# Mutating a minibinder against ribosomal protein eL22

The target is large ribosomal subunit protein eL22, from Euarchontoglires.

Target sequence: MGGQKKKQVLKFTLDCTHPVEDGIMDAANFEQFLQERIKVNGKAGNLGGGVVTIERSKSKITVTSEVPFSKRYLKYLTKKYLKKNNLGDWLCVVINQDEEEEEDKD

Starting minibinder: GEEEEFEIEIEFESDGKTIALIIAILLVEEEKEIINFHLFYEDDDDDDDEIVLTKKQKKELKKELKKRGLPADDIIKKIEQ

Predicted complex (target, then binder):
């Protein structure tokens, strides 16, 4: 029997500790870039009306999504940001996907 | 009532560019609804967030979607909105 009702919340941590400590990256600027460029259902700028949330604690940015959302897309946006800010091709932002349990289902 | 959410990643090459399409689909009973998608060039180029598929690229994408048993016409329409 395939398929069952589930509500998954996906959580990604973008760790900018190294480039921020090296003084070459502004995590708040990167956070704003993500807020402006992340598309949900083809629309950017409003994070799907709250379906995706972005929070920053110091040099770590957390992206939380109530809909399926890809680490691959975050990598794409991160590479785009790094290129526009002349940070090169090598990876200086670490992206981890945390496993999330379903929190609320009624 | 059963609901499934799933994500499909499709990658294809056209005109020397690699195009990625990531689609989130909600399946309720026998109805499929597209609830999220990301369409972008995989390579690092200067194109902005807005990608416009050529007629050739749309035909190639449509063939790939049909090959995977996906609602190709609905997906193409959604992407072009």
């Amino acid at each position: 029997m395939g398929g069952q009702k589930k509500k998954q919340v996906l959580k990604f941590t973008l760790d900018c500790t190294h480039p921020v400590e090296d003084g070459i990256m502004d995590a708040a600027n990167f956070e704003q870039f993500l807020q402006e460029r992340i598309k949900v259902n083809g629309k950017a700028g409003n994070l799907g009306g709250g379906v995706v949330t972005i929070e920053r604690s110091k040099s770590k940015i957390t992206v939380t999504s109530e809909v399926p959302f890809s680490k691959r897309y975050l990598k794409y946006l991160t590479k785009k940001y790094l290129k526009k800010n002349n940070l090169g091709d090598w990876l200086c932002v670490v992206i981890n996907q945390d496993e999330e349990e379903e929190e609320d289902k009624d | 009532g059963e609901e499934e959410e799933f994500e499909i990643e499709i990658e294809f090459e056209s005109d020397g560019k690699t195009i990625a399409l990531i689609i989130a689909i909600l399946l309720v009973e026998e109805e499929k609804e597209i609830i999220n998608f990301h369409l972008f060039y995989e390579d690092d180029d200067d194109d902005d967030d807005e990608i416009v598929l050529t007629k050739k690229q749309k035909k190639e994408l449509k063939k790939e979607l049909k090959k995977r048993g996906l609602p190709a016409d609905d997906i193409i329409k959604k992407i072009e909105q």

All structures and binding outcomes described here come from computation, and none has been measured.

## E9I/F37V

The first design, E9I/F37V, is predicted to bind far worse than the start. In the starting binder, E9 on the first strand forms a salt bridge with the target's R72, and F37 on the third strand rests against the target's N41 and G42. The mutations remove a negative charge and a broad aromatic ring together, so either could be responsible. The variant cannot be placed reliably on the target, and the start remains the best design so far.

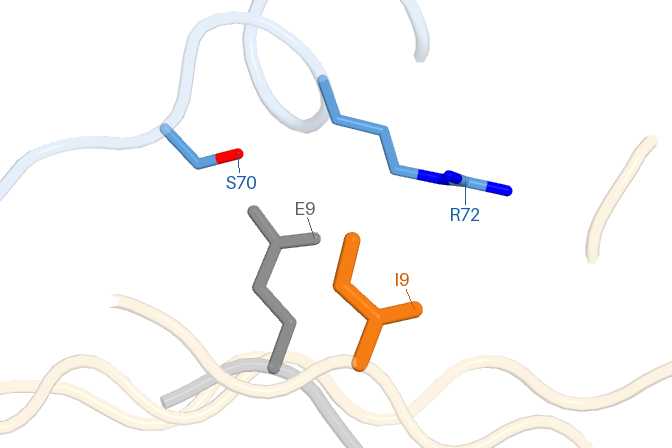
E9I beside the target's S70 and R72, with the old side chain in gray, the new one in orange and target residues in blue. Only one of the repeated predictions is pictured each time, with dashes for its possible hydrogen bonds; the text follows the consensus of the predictions, so the two can differ.

## E11R/I22T

E11R/I22T brings a large predicted loss, and the pair is dropped. The binder's E11 pairs with the target's R72, while I22, on the second strand, lies against S70 and R72. Arginine could turn attraction into repulsion, and threonine offers less nonpolar surface than isoleucine. With no dependable model of the new complex, both explanations remain possible.

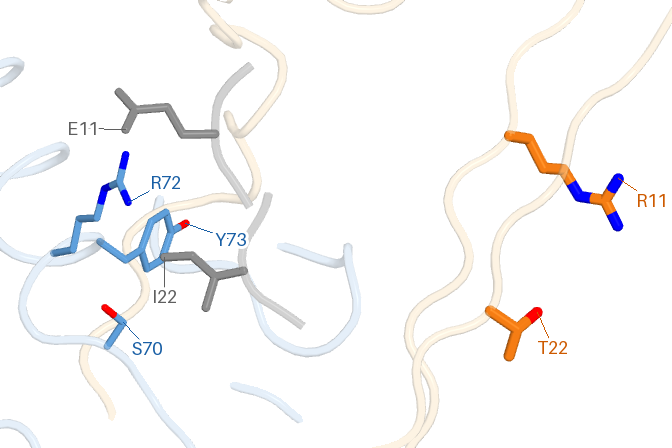
I22T and E11R near the target's S70, R72 and Y73, with the variant laid onto the earlier design's pose.

## A20R

With A20R, predicted binding is about the same. The alanine, on the binder's second strand, only grazes the target's R72. Arginine reaches far enough to lie against it but brings a like charge close, and the binder's E11 and I22 lose their contacts with R72. Meanwhile, the binder's D43 and D44 gain salt bridges to the target's K79 and K80. These changes may cancel out, and the mutation is not kept.

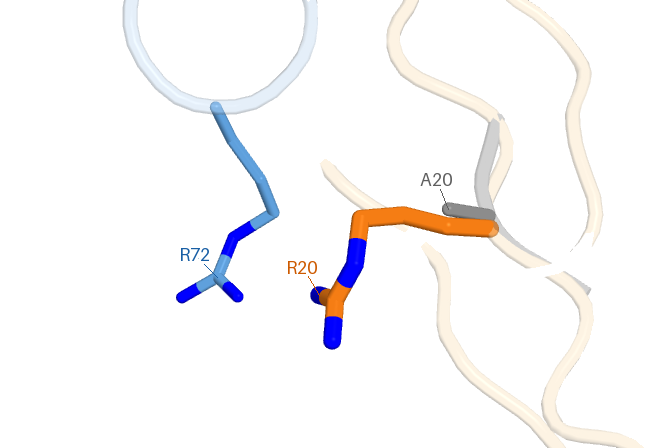
A20R next to the target's R72.

## E9D

E9D is expected to be a much weaker binder than the start. Aspartate keeps the negative charge that the binder's E9 offers to the target's R72, but it is one methylene shorter. No trustworthy bound structure emerges, so the explanation is an inference: charge alone seems insufficient, and the side chain may need glutamate's reach. E9 stays.

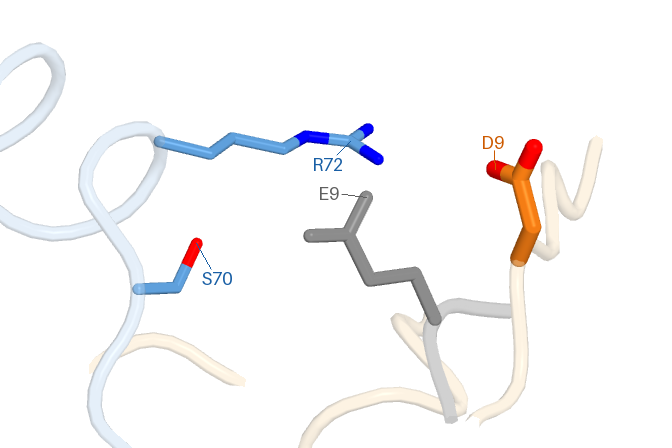
E9D near the target's S70 and R72, with the variant laid onto the earlier design's pose.

## E3P/F37I

The combination E3P/F37I is computed to be strongly unfavorable and is discarded. The binder's E3 sits in a loop that just brushes the target's Q4, K5 and K6, and proline would restrict its backbone. At binder position 37, a branched isoleucine replaces the flat ring lying over the target's N41 and G42. Losing the ring is a plausible cause, but the binding geometry is uncertain and proline may share the blame.

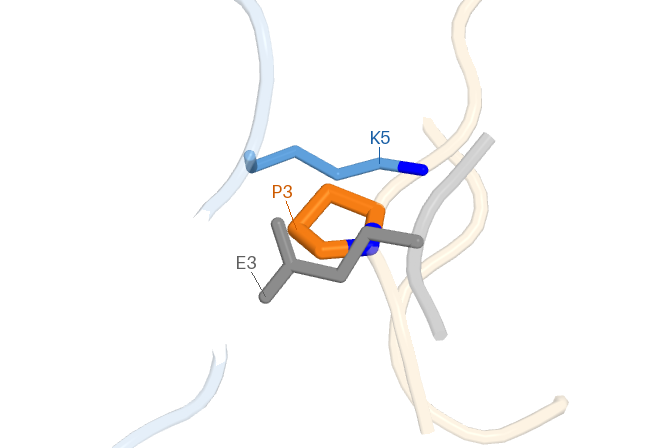
E3P close to the target's K5.

## E42R/E50M

E42R/E50M gives a predicted loss. Both glutamates lie in a binder loop, where E42 forms a salt bridge with the target's R72 and E50 with its K39. One mutation reverses a charge and the other neutralizes one, which probably suits this basic surface poorly. The complex is too uncertain to show which matters more, and neither is carried forward.

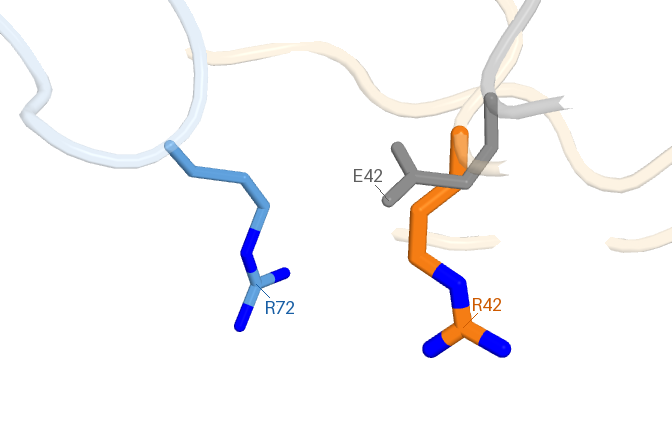
E42R alongside the target's R72.

## D44W

D44W leaves predicted binding essentially unchanged. The aspartate, in the binder's acidic loop, has only a glancing contact with the target's K83, and tryptophan finds no consistent partner. A large hydrophobic side chain helps little without a surface to bury it against. The start is still the best design so far.

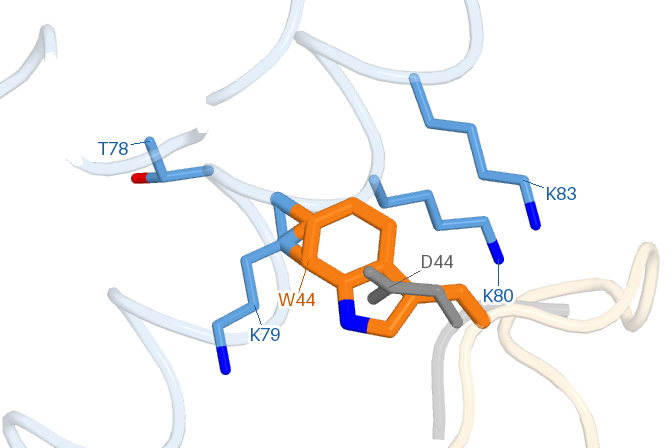
D44W with the target's T78, K79, K80 and K83.

## D48M

D48M is also computed to be roughly neutral. The binder loop gives up the salt bridge from D48 to the target's R37. In exchange, M48 makes a backbone hydrogen bond to the target's K80, and the binder's D44 pairs with that same lysine. A loop so rich in aspartates can apparently compensate for losing one. The mutation is set aside.

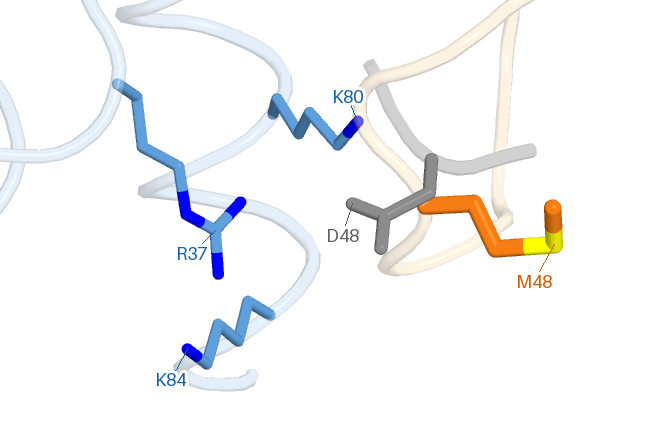
D48M among the target's R37, K80 and K84.

## F37L

The single mutation F37L is predicted to bind worse, so phenylalanine stays. Leucine is hydrophobic too, but it lacks the flat face that the binder's F37 presents to the target's N41 and G42. Glycine has no side chain, leaving backbone exposed for a ring to cover. Although the variant's position on the target is unresolved, the result suggests that shape matters here.

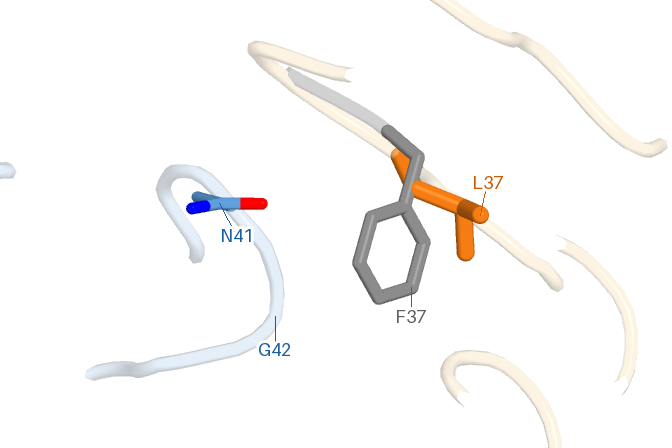
F37L by the target's N41 and G42.

## E42K

For E42K, the predicted loss is large. A positive lysine replaces the loop glutamate that pairs with the target's R72, and no reliable complex results. Repulsion is a likely reason, and it would also fit the earlier design with arginine at binder position 42. This mutation is dropped.

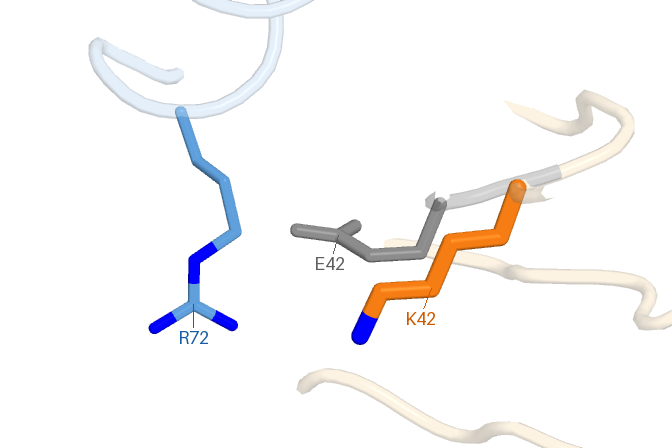
E42K near the target's R72.

## E42M

E42M is expected to bind about as well as the start. Methionine cannot form the salt bridge to the target's R72, but its long, uncharged side chain lies against the arginine instead. The binder's I35 also gains contact with the target's V67. Binder position 42 thus seems able to do without a negative charge, provided it does not become positive. With no clear gain, E42 is retained.

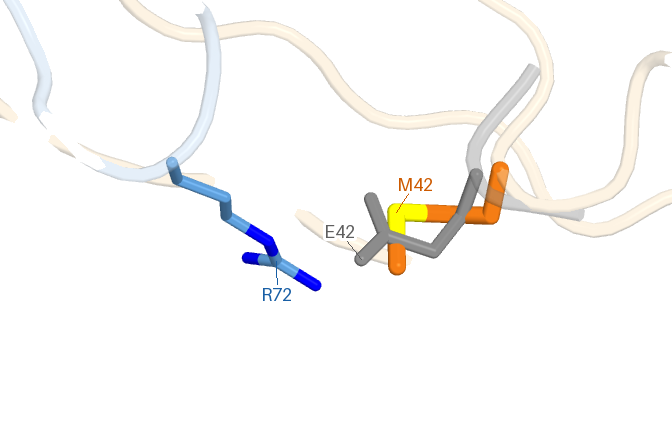
E42M and the target's R72.

## D49S

Predicted binding hardly moves with D49S. In the binder loop, D49 forms salt bridges with the target's R37 and K80 and a backbone hydrogen bond to K39. Serine keeps only the backbone bond, while the binder's E7 gains a hydrogen bond to the backbone of the target's S70. The charge at position 49 appears dispensable, but the mutation is not adopted.

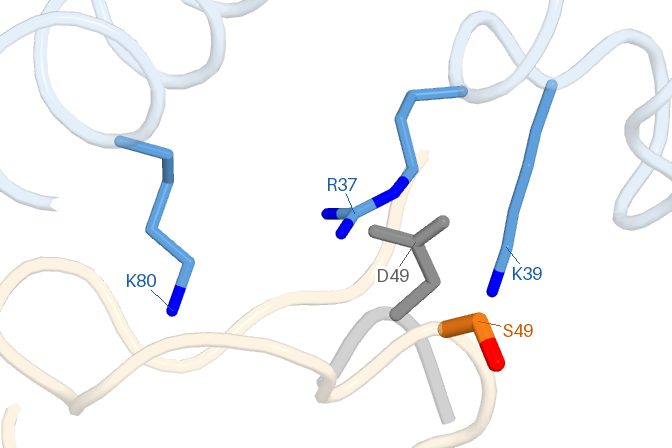
D49S with the target's R37, K39 and K80.

## E4I

E4I yields a predicted gain and becomes the best design so far. Neither glutamate nor isoleucine at this position on the binder's first strand has a lasting contact with the target, so direct contacts do not explain the result. Elsewhere, the binder's I35 meets the target's V67, and D43 and D47 form salt bridges with the target's K79 and R37. Isoleucine favors strand structure and might help by steadying the binder's fold.

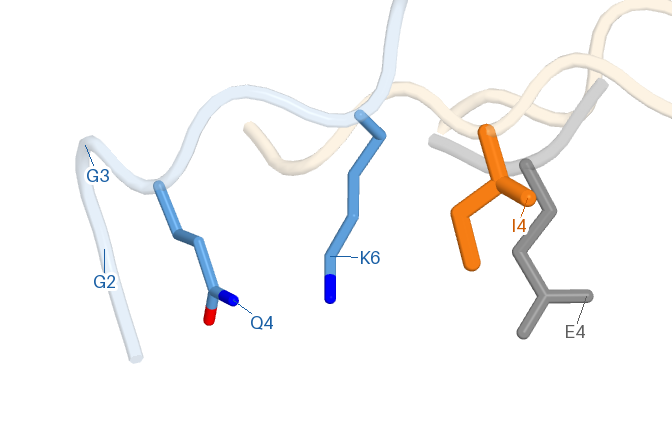
E4I with the target's G2, G3, Q4 and K6.

## A24F

Added to the E4I design, A24F is computed to be favorable and is carried forward. Alanine on the binder's second strand reaches only the target's P68, whereas phenylalanine covers P68, F69 and S70. The ring probably fills space along this target loop that a methyl group leaves empty.

Other contacts shift too. The binder's I35 gains a backbone hydrogen bond to the target's N41, and the binder's H38 settles against S70, moving its hydrogen bond from the target backbone at K39 to S70. The binder's N36 and D43 lose their contacts with the target's V67 and K79, respectively.

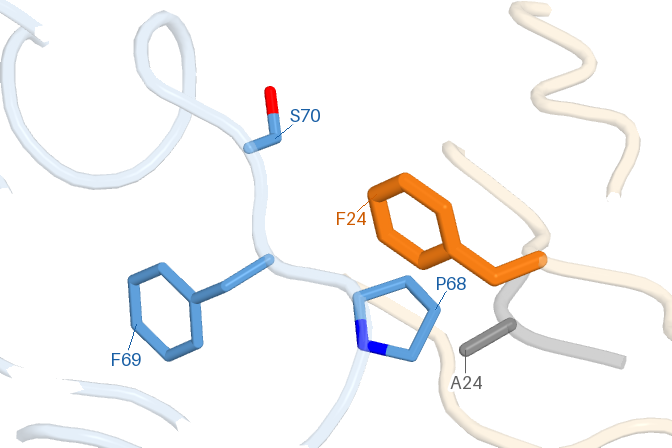
A24F beside the target's P68, F69 and S70.

## E9I/D43H

E9I/D43H is predicted to bind worse than the best design so far, E4I/A24F, and is not kept. The binder's E9 salt bridge to the target's R72 gives way to a faint contact from isoleucine. In the loop, D43 only skims the target's K79 and K83, and histidine engages nothing consistently. The binder also loses backbone hydrogen bonds from I35 to N41 and from D47 to R37, along with the salt bridge from D45 to K83. The mutations cannot be separated here, but the outcome agrees with the earlier changes to E9.

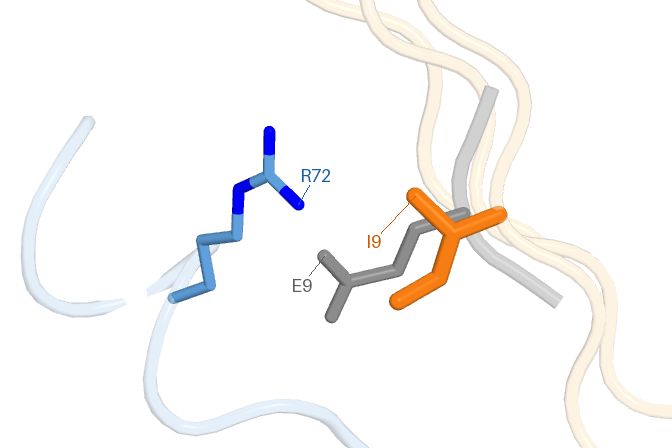
E9I next to the target's R72.

## S14A/A20V

With S14A/A20V added to E4I/A24F, the design is expected to be a stronger binder, making it the best design so far. Binder position 14, on the first strand, stays clear of the target with either side chain. At position 20, valine rests against the target's R72, which alanine scarcely reaches, and the binder's D43 regains its salt bridge to K79. Valine may help by adding contact without the positive charge that arginine brought, though S14A could also contribute.

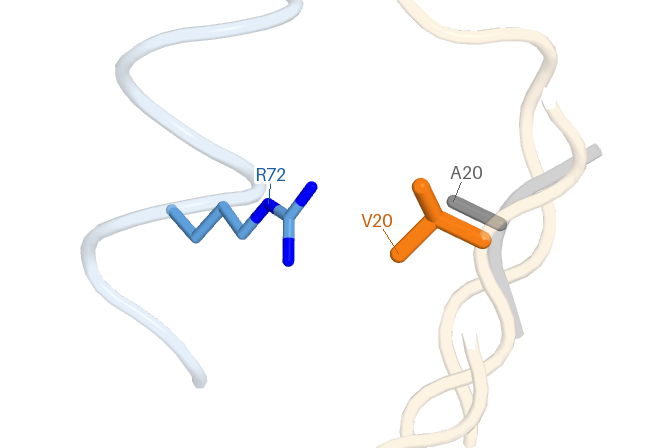
A20V beside the target's R72.

## F37Y

F37Y makes no appreciable difference to predicted binding. Tyrosine lies over the target's N41 and G42 just as the binder's phenylalanine does. Set against the loss with leucine, this suggests that the aromatic ring is the useful feature and the extra hydroxyl is merely tolerated. F37 is retained.

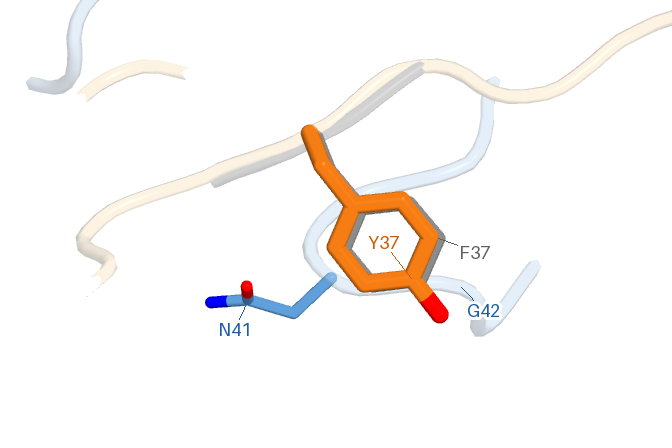
F37Y by the target's N41 and G42.

## F37V/D47E

F37V/D47E is computed to be highly unfavorable and is discarded. Valine at binder position 37 still touches the target's N41 but misses G42. The binder's D47 has a backbone hydrogen bond to the target's R37 and rests against K84, whereas glutamate only brushes K80. Backbone hydrogen bonds from the binder's I35, D46 and D49 to the target's N41, K80 and K39 also disappear, while the binder's K78 gains contact with N41. Both the missing ring and the altered loop may contribute.

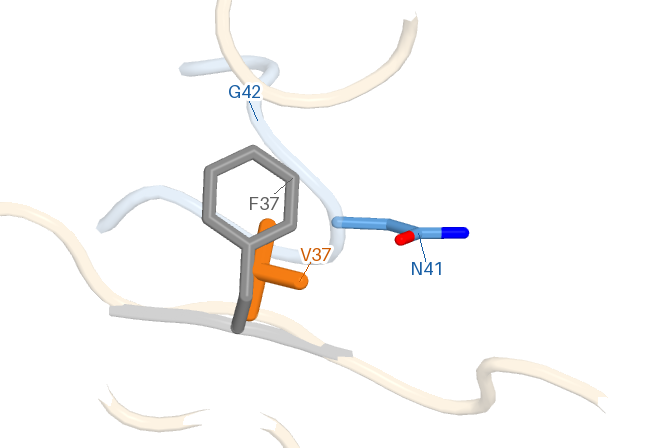
F37V with the target's N41 and G42.

## The final design

The best design overall is E4I/S14A/A20V/A24F. It is predicted to bind far better than the start, and its interface is modelled with confidence.

Final sequence: GEEIEFEIEIEFEADGKTIVLIIFILLVEEEKEIINFHLFYEDDDDDDDEIVLTKKQKKELKKELKKRGLPADDIIKKIEQ

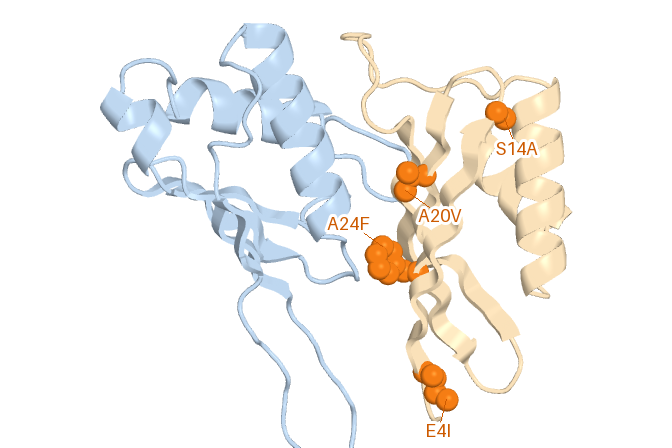
The final complex, with the target in pale blue, the binder in pale orange and side chains that differ from the start as orange spheres.

## What eL22 wants from a binder

The predictions favor surrounding the target's R72 with acidic and nonpolar side chains. The binder's E9, E11 and E42 supply salt bridges, while V20, I22 and F40 lie against the arginine. Position 9 appears to need glutamate's length as well as its charge, whereas position 42 tolerates methionine.

Aromatic rings are favored over the target's loops: phenylalanine at binder position 24 for P68, F69 and S70, and phenylalanine or tyrosine at 37 for N41 and G42. The binder's I35, N36 and H38 add hydrogen bonds involving the backbone, and H38 and F40 meet the target's Y73, though none of these was mutated. Away from the contacts, isoleucine is favored over glutamate at binder position 4.

The binder's acidic loop complements the target's R37, K79, K80 and K83, yet individual charges at 44, 48 and 49 appear replaceable. What the predictions advise against is shortening or neutralizing E9, putting an aliphatic side chain at 37, and reversing the charge of the glutamates that face the target's R72.